# Tuning a minibinder against a PTS glucose transporter subunit

The target is PTS glucose transporter subunit IIA from Eubacteriales.

Target sequence: MFFRKKEKKTEIGSPVEGTLMTLNEVNDGVFSTGMMGSGFAVNPSSSFIVAPVDGEVTMVFPTGHALGIKTEFGLEILLHVGIETVNLNGKGFKVNVSKGQKVKCGDLLVEVNLDIIKEEKLDPFVLVIFSNGQDFNLKKIKEESQITSGETIYYVI

Starting binder: PRTFAQAEGYSPEEQERFYREAREKLGEFFPDVDLSKMSDEQIEVLAFALMMKKLFGDSPEAEEMSRKQAERFGLDYDEIKAVLDRPQ

Co-folded model of the target and the binder:
């Protein structure tokens, strides 16, 4: 822990309301301990997936289940809605952004039909992956708990 | 560029254990590959690439992300891809 007087720090928020999880809690052998890099997951209680941070949309997958955001200071964030949801071929996803679009924290990115994910017997977990997080000082400030959309989960220092 | 274990502040002993365990877990996906011959950085990129494939499928976007990770460490992505593409 460090203390910074009058310093601003970038906040990384939850993209969705729900229950905060670690990436290690996602039930897939690949996501197990330490192999995924840094990030978090949310077991969502809402359909509205919002930008966790200010940045630019660098990628929108054709299926709409995932996208990338890059901050002005170079942090790259991958946002993935659900597990194995690439196999839905876009069913249940409504994308509200395009590659190259600038977004602010809280801006709607994707609307997901959670009933479709449940009907397909897939896990709905929303993953936030810091694909180059090792190059930054990321401090997690929230433990496993109920969280609201946009609630700060990490600081970038 | 730092590895994941370095960024987490692991001691040298903790780093060694971390990558030993990573090789054991990856070995379940690549039983015909001698993962002990890969560097820790190569193991980290292999794990990242496997994750990208599982999350995003065999898409050009997933491959691009994995290639960039290899380039971050100055690694030859084609060597990593050769392991990744082995049949299960």
């Amino acid at each position: 822990m460090f203390f910074r007087k009058k310093e601003k720090k970038t906040e990384i928020g939850s993209p969705v309301e729900g229950t905060l999880m670690t990436l290690n809690e996602v039930n897939d052998g690949v996501f197990s301990t330490g192999m995924m890099g840094s990030g978090f997951a949310v077991n969502p209680s809402s359909s509205f997936i919002v930008a966790p941070v200010d940045g630019e949309v660098t990628m929108v997958f054709p299926t709409g289940h995932a996208l990338g955001i890059k901050t002005e200071f170079g942090l790259e964030i991958l946002l993935h809605v659900g597990i194995e949801t690439v196999n839905l071929n876009g069913k249940g996803f409504k994308v509200n952004v395009s590659k190259g679009q600038k977004v602010k924290c809280g801006d709607l990115l994707v609307e997901v039909n959670l009933d479709i994910i449940k009907e397909e017997k897939l896990d709905p977990f929303v993953l936030v992956i810091f694909s180059n997080g090792q190059d930054f000082n990321l401090k997690k400030i929230k433990e496993e708990s109920q969280i609201t959309s946009g609630e700060t989960i990490y600081y970038v220092i | 560029p730092r590895t994941f274990a370095q960024a987490e502040g692991y001691s040298p002993e903790e780093q060694e254990r971390f990558y030993r365990e990573a090789r054991e877990k990856l070995g379940e996906f690549f039983p015909d590959v001698d993962l002990s011959k890969m560097s820790d950085e190569q193991i980290e990129v292999l794990a990242f690439a496997l994750m990208m494939k599982k999350l995003f499928g065999d898409s050009p976007e997933a491959e691009e992300m994995s290639r960039k990770q290899a380039e971050r460490f100055g690694l030859d992505y084609d060597e990593i891809k050769a392991v990744l593409d082995r049949p299960q």

Every structure and binding outcome here is a computational prediction, not a laboratory measurement.

## 1. What do R2T, A47D and F56Y do to the binder?

The starting binder is our first template, the best design so far. Its R2 hydrogen-bonds to the backbone of target Q134, A47 rests on target M35, and F56 sits against target F61, A66, L78 and H80.

The mutant is expected to be a weaker binder. Y56 hydrogen-bonds to target H80 but leaves L78, and T2 loses the backbone bond. Placing charged D47 against a greasy methionine may also be costly.

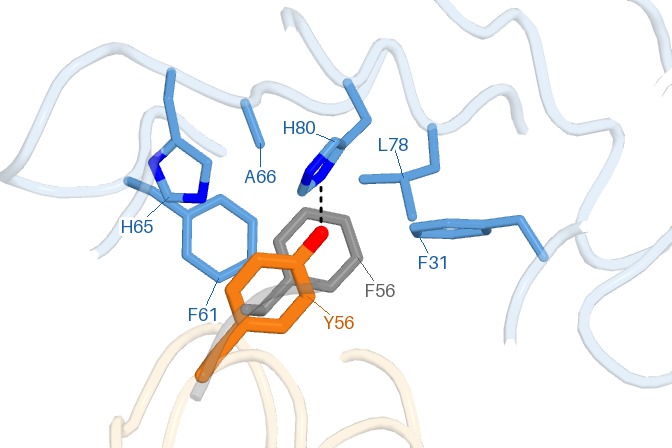
F56Y near target F61, A66, L78 and H80, with the old side chain gray, the new one orange and target residues blue. These views use one predicted model apiece and draw its polar contacts as dashes; only those that persist from model to model count as bonds in the text.

## 2. How does the binder take T3A, F18A and F48M?

T3 grazes target Q134, while F18 on helix 2 meets target G34 and F48 on helix 3 meets target S131.

The combination is predicted to be highly deleterious. No reliable pose emerges, so contacts cannot explain it, though removing two aromatic rings might undermine the binder's own packing.

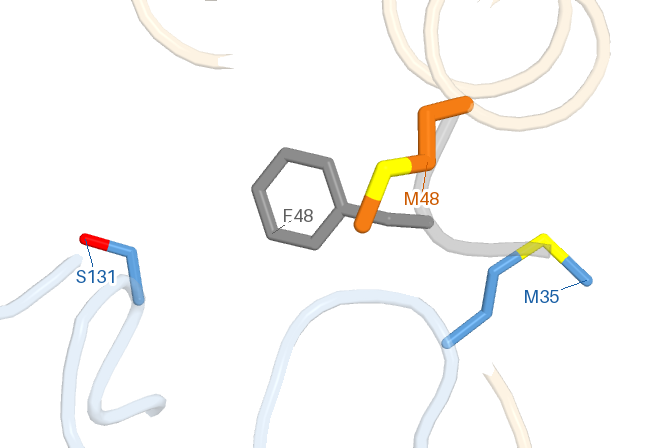
F48M beside target M35 and S131.

## 3. What about F4L, F48T and L55Q?

F4 covers target G34 and G37, and F48 touches target S131. L55 nestles against target F31, H80 and L127, its backbone hydrogen-bonding to H65 and H80.

These mutations are expected to hurt. L4 and T48 move to target M35, while Q55 touches V30 and F31 without the backbone bonds. Polar glutamine probably suits this hydrophobic patch poorly.

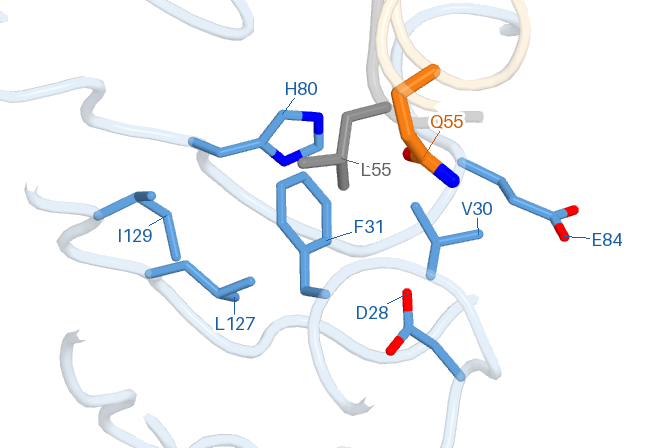
L55Q among target V30, F31, H80 and L127.

## 4. Where do F4H, F29Y and F56L lead?

F4 lies over target G34 and G37, F29 over G29 and V30, and F56 against F61, A66, L78 and H80.

By the model, this mutant is more likely to bind, and it becomes the template. In a shifted pose, H4 hydrogen-bonds to the target's G34 backbone, and Y29 to its D28 backbone and E84. L56 settles on target F61 and P62, with binder L55 now on F61 and L78. Rings that can both pack and hydrogen-bond may suit these loops, but no mutation is tested alone.

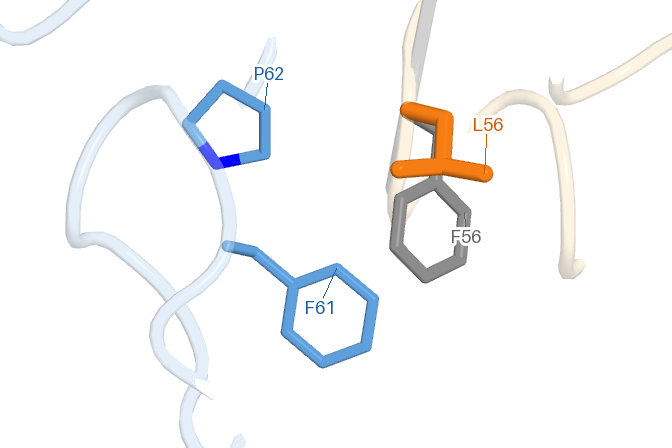
F56L by target F61 and P62, with the old binder laid onto the new pose.

## 5. What happens with A7L and L50F?

A7 on helix 1 now only brushes target Q134, and L50 on helix 3 leans on target V30.

The pair is predicted to be harmful. L7 reaches Q134, but F50 nearly loses V30 and the pose moves. The extra bulk may disturb how the helices sit.

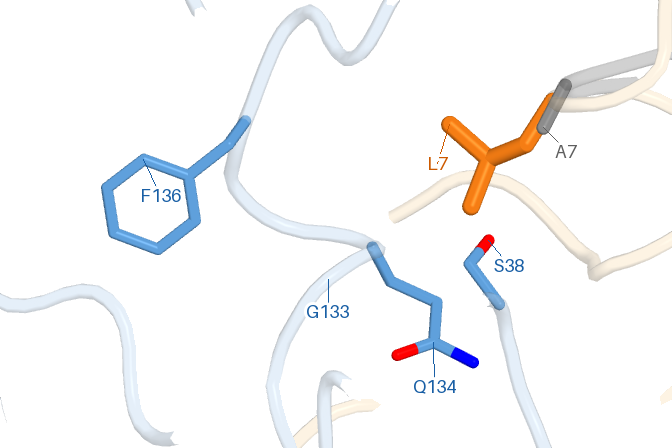
A7L near target Q134 and F136, with the old binder overlaid on the new pose.

## 6. How do K25Y, M51F and L55M play out?

K25 hydrogen-bonds to target N24 and touches S32 and T33. M51 rests on target F31 and M36, and L55 on F61 and L78.

A much weaker binder is expected. Y25 bonds to the target's V30 backbone and F51 spreads onto V30 and I129, but M55 trades its partners for F31, H80 and I83. The new contacts apparently fail to make up for the displaced pose.

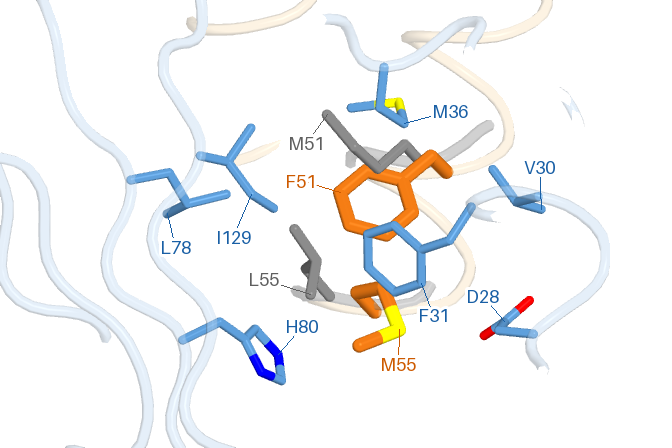
L55M and M51F near target F31, M36 and H80, with the old binder overlaid on the new pose.

## 7. What comes of E44Y, L50M and M51Y?

All three sit on helix 3: E44 against target M35, L50 against V30, and M51 against F31 and M36.

The model finds this mutant less likely to bind. Y44 keeps M35, M50 switches to F31, and Y51 adds target I129 and a hydrogen bond to N27. The pose shifts again, suggesting that a ring at 51 fits less easily than flexible methionine.

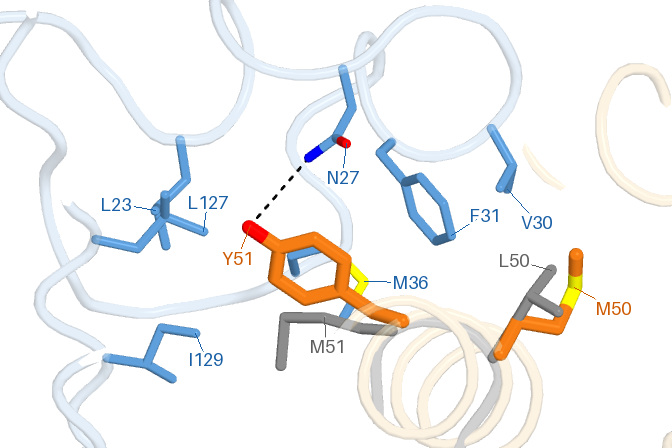
M51Y and L50M near target N27, F31 and M36, with the old binder overlaid on the new pose.

## 8. What is the effect of K25T, E28Y and A47T?

K25 reaches target N24, S32 and T33, E28 skims target N27, and A47 touches target M35.

The set is predicted to be deleterious. T25 retains only T33, Y28 finds no lasting partner, and T47 stays on M35. Threonine is a poor helix former, so adding two may contribute.

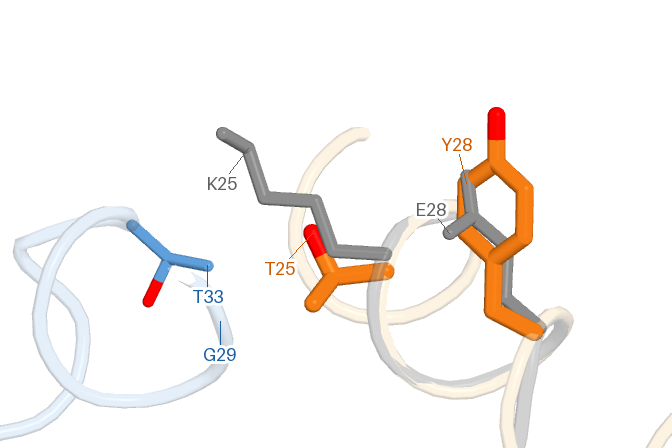
K25T near target G29 and T33, with the old binder overlaid on the new pose.

## 9. And F18L with K25N?

On helix 2, F18 contacts target T33 and M35, while K25 has its hydrogen bond to target N24.

This pair is predicted to be neutral, and the template stays. L18 leaves the interface, and N25 only grazes target G29 and S32. Gains in the shifted pose, such as binder M52 on target L78, may compensate. K25's hydrogen bond therefore looks dispensable.

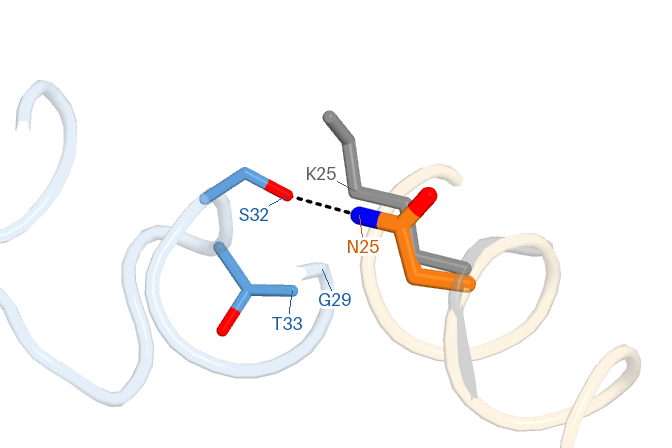
K25N near target G29, S32 and T33, with the old binder overlaid on the new pose.

## 10. What follows from F48Y, M51A and L56P?

F48 touches target M36, M51 touches F31 and M36, and L56 touches F61 and P62.

The mutations are expected to hurt badly, and the model cannot place the binder with confidence. Plausibly, alanine leaves a hydrophobic gap and proline distorts the end of helix 3.

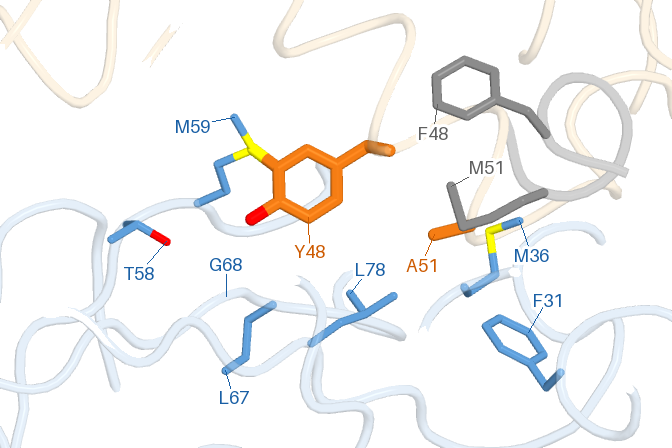
M51A and F48Y near target F31, M36 and L78.

## 11. How do E8Q, A47E and L55T fare?

E8 lightly touches target Q134, A47 meets M35, and L55 lies on F61 and L78.

This mutant is far less likely to bind, by the model. The pose moves, Q8 drifts toward target G34 and G37, and E47 stays on M35. T55 makes a backbone bond to target H80 but gives up leucine's hydrophobic packing, a likely cost.

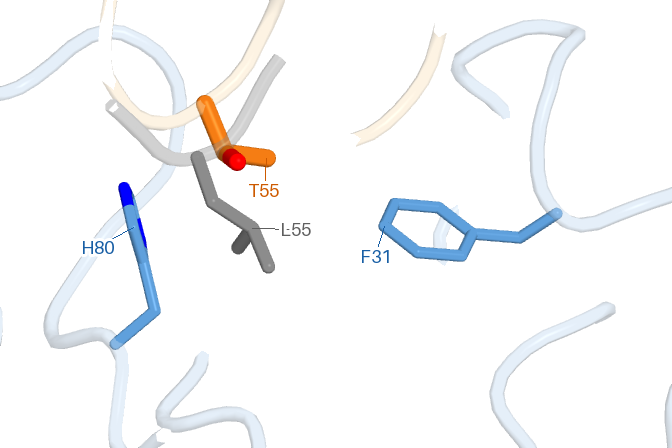
L55T near target F31 and H80, with the old binder overlaid on the new pose.

## 12. What do I43L and K68E bring?

I43 on helix 3 contacts target M35, and K68 on helix 4 has no steady target partner.

The pair is predicted to be beneficial, giving a new template. L43 keeps M35, binder A22 now joins it there, and E68 stays free. The contacts explain little, though leucine may sit better in the helix.

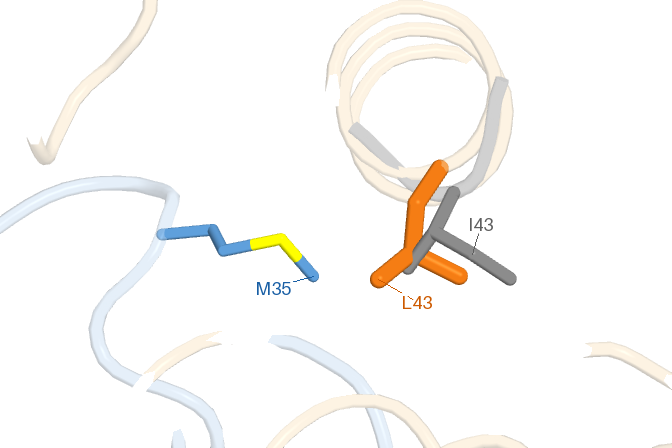
I43L beside target M35.

## 13. What happens with A22S and L55W?

A22 tucks against target T33 and M35, and L55 against F61 and L78.

The prediction is that these are very harmful. S22 bonds to the target's T33 backbone, while W55 leaves F61 and spreads across F31, L78, H80, L127 and I129. The large ring may force the accompanying pose shift, in which binder K54 loses its bond to the target's D28 backbone.

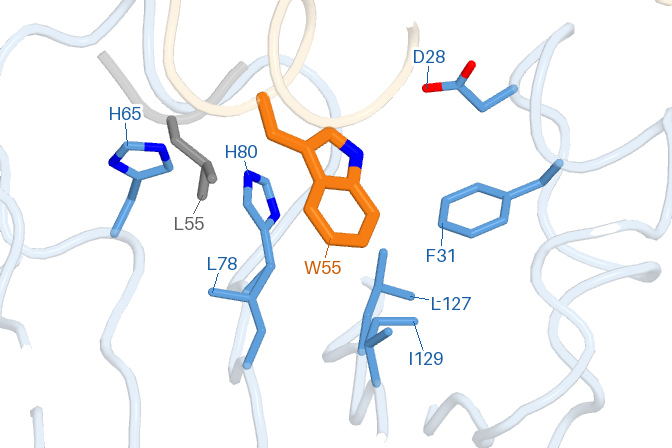
L55W among target F31, L78, H80, L127 and I129.

## 14. Where do E28Y and G57M take the design?

E28 barely reaches target N27, and G57, in the loop after helix 3, barely reaches target V86.

The mutant is expected to be a far weaker binder. Y28 holds nothing steadily, M57 lands on target F61 and P62, and binder K54 loses D28, V30 and F31. The turn may need glycine's backbone freedom.

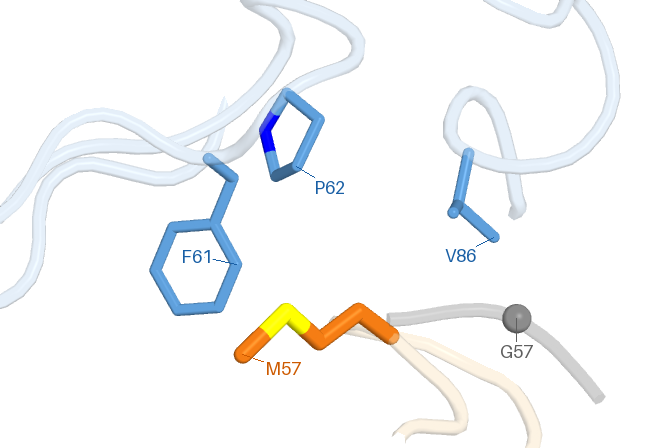
G57M near target F61, P62 and V86.

## 15. How about Q6E, P12E and Y29K?

Q6 and P12 make no steady target contact. Y29 touches target G29 and hydrogen-bonds to E84.

These mutations are predicted to be helpful and are carried into the template. K29 lies along target G29 and V30, while E6 and E12 stay off the interface. Lysine may suit the nearby acidic D28 and E84 of the target, although it forms no salt bridge and the glutamates could matter too.

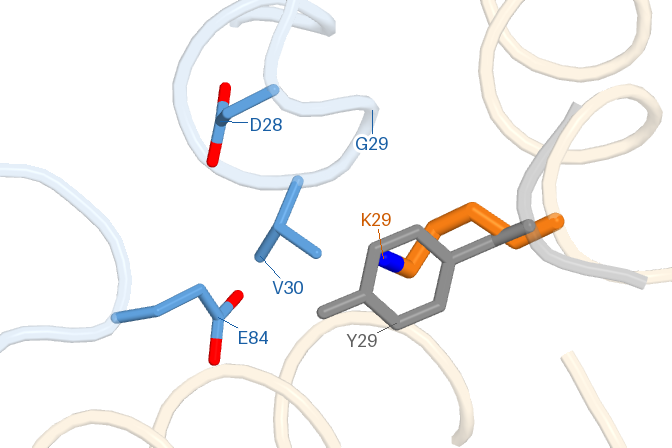
Y29K near target D28, G29, V30 and E84.

## 16. What do E28L, L43V and L55F change?

E28 skims target N27, L43 rests on M35, and L55 on F61 and L78.

Together they are predicted to be strongly deleterious. L28 has no stable partner, and V43 almost loses M35. F55 moves to target M36, H80, L127 and I129, so a large ring again seems to reseat the binder unfavorably.

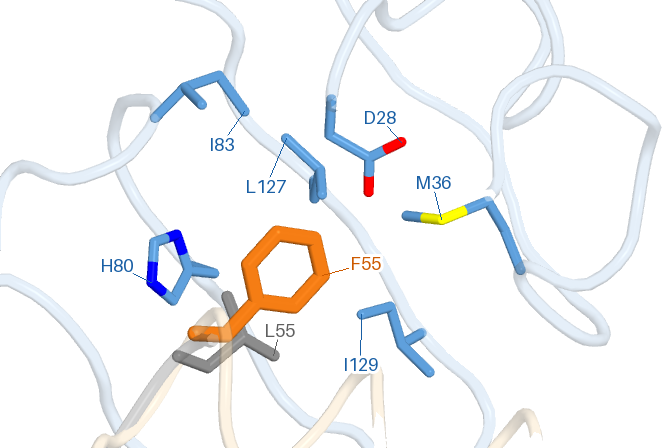
L55F near target M36, H80, L127 and I129, with the old binder overlaid on the new pose.

## 17. What results from E8H, F48M and L55V?

E8 contacts target Q134, F48 contacts M36, and L55 contacts F61 and L78.

The model rates this mutant much less likely to bind. Each new residue keeps the same partners, so the contacts do not explain the drop. Valine's shorter reach and weaker helix preference might contribute.

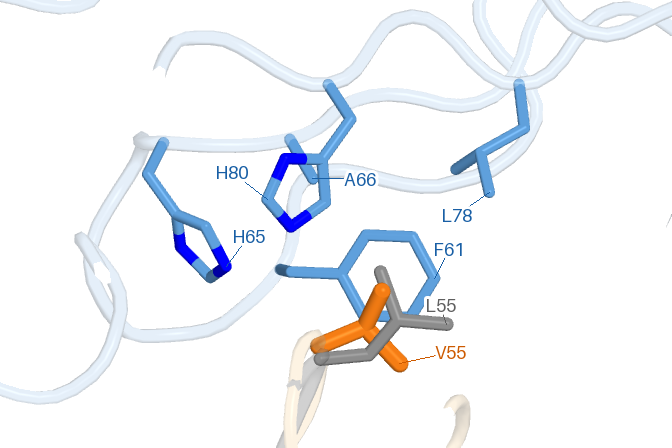
L55V near target F61, L78 and H80.

## What does this target want from a binder?

The best design is mutant 15, which carries F4H, Q6E, P12E, F29K, I43L, F56L and K68E. It is expected to be a much stronger binder than the start, and its predicted interface is confident.

Final binder: PRTHAEAEGYSEEEQERFYREAREKLGEKFPDVDLSKMSDEQLEVLAFALMMKKLLGDSPEAEEMSREQAERFGLDYDEIKAVLDRPQ

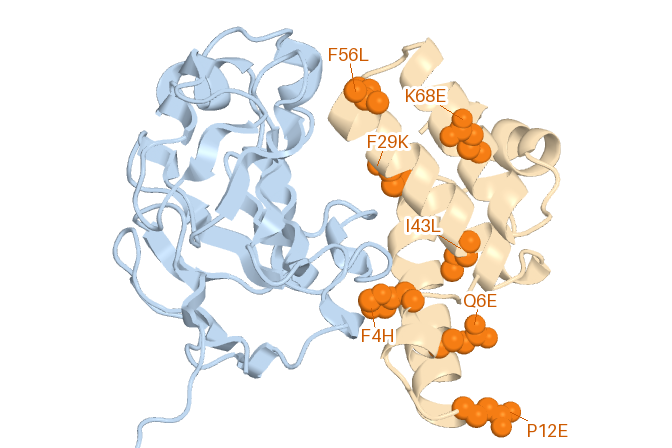
The final complex, with the target pale blue, the binder pale orange and side chains that differ from the start as orange spheres.

The predictions favor a hydrophobic face on helix 3: F48 and M51 on target M36, M51 also on F31, L50 on V30, and L55 and L56 around F61. Target M35 is surrounded by the binder's H4, F18, Y19, A22, L43 and E44.

Polar groups complete the interface. Binder H4 bonds to the target's G34 backbone, K54 forms salt bridges with target D28 and E84, and K29 lies nearby. Binder K25 reaches target N24 but appears more negotiable.

The predictions favor keeping leucine at binder position 55, since every mutant replacing it falls behind, whether the newcomer is polar, smaller, longer or aromatic. They also argue against rings at 50 and 51, alanine at 51, acids at 47, proline at 56 and giving up G57. All these mutations come in groups, so individual blame remains an inference.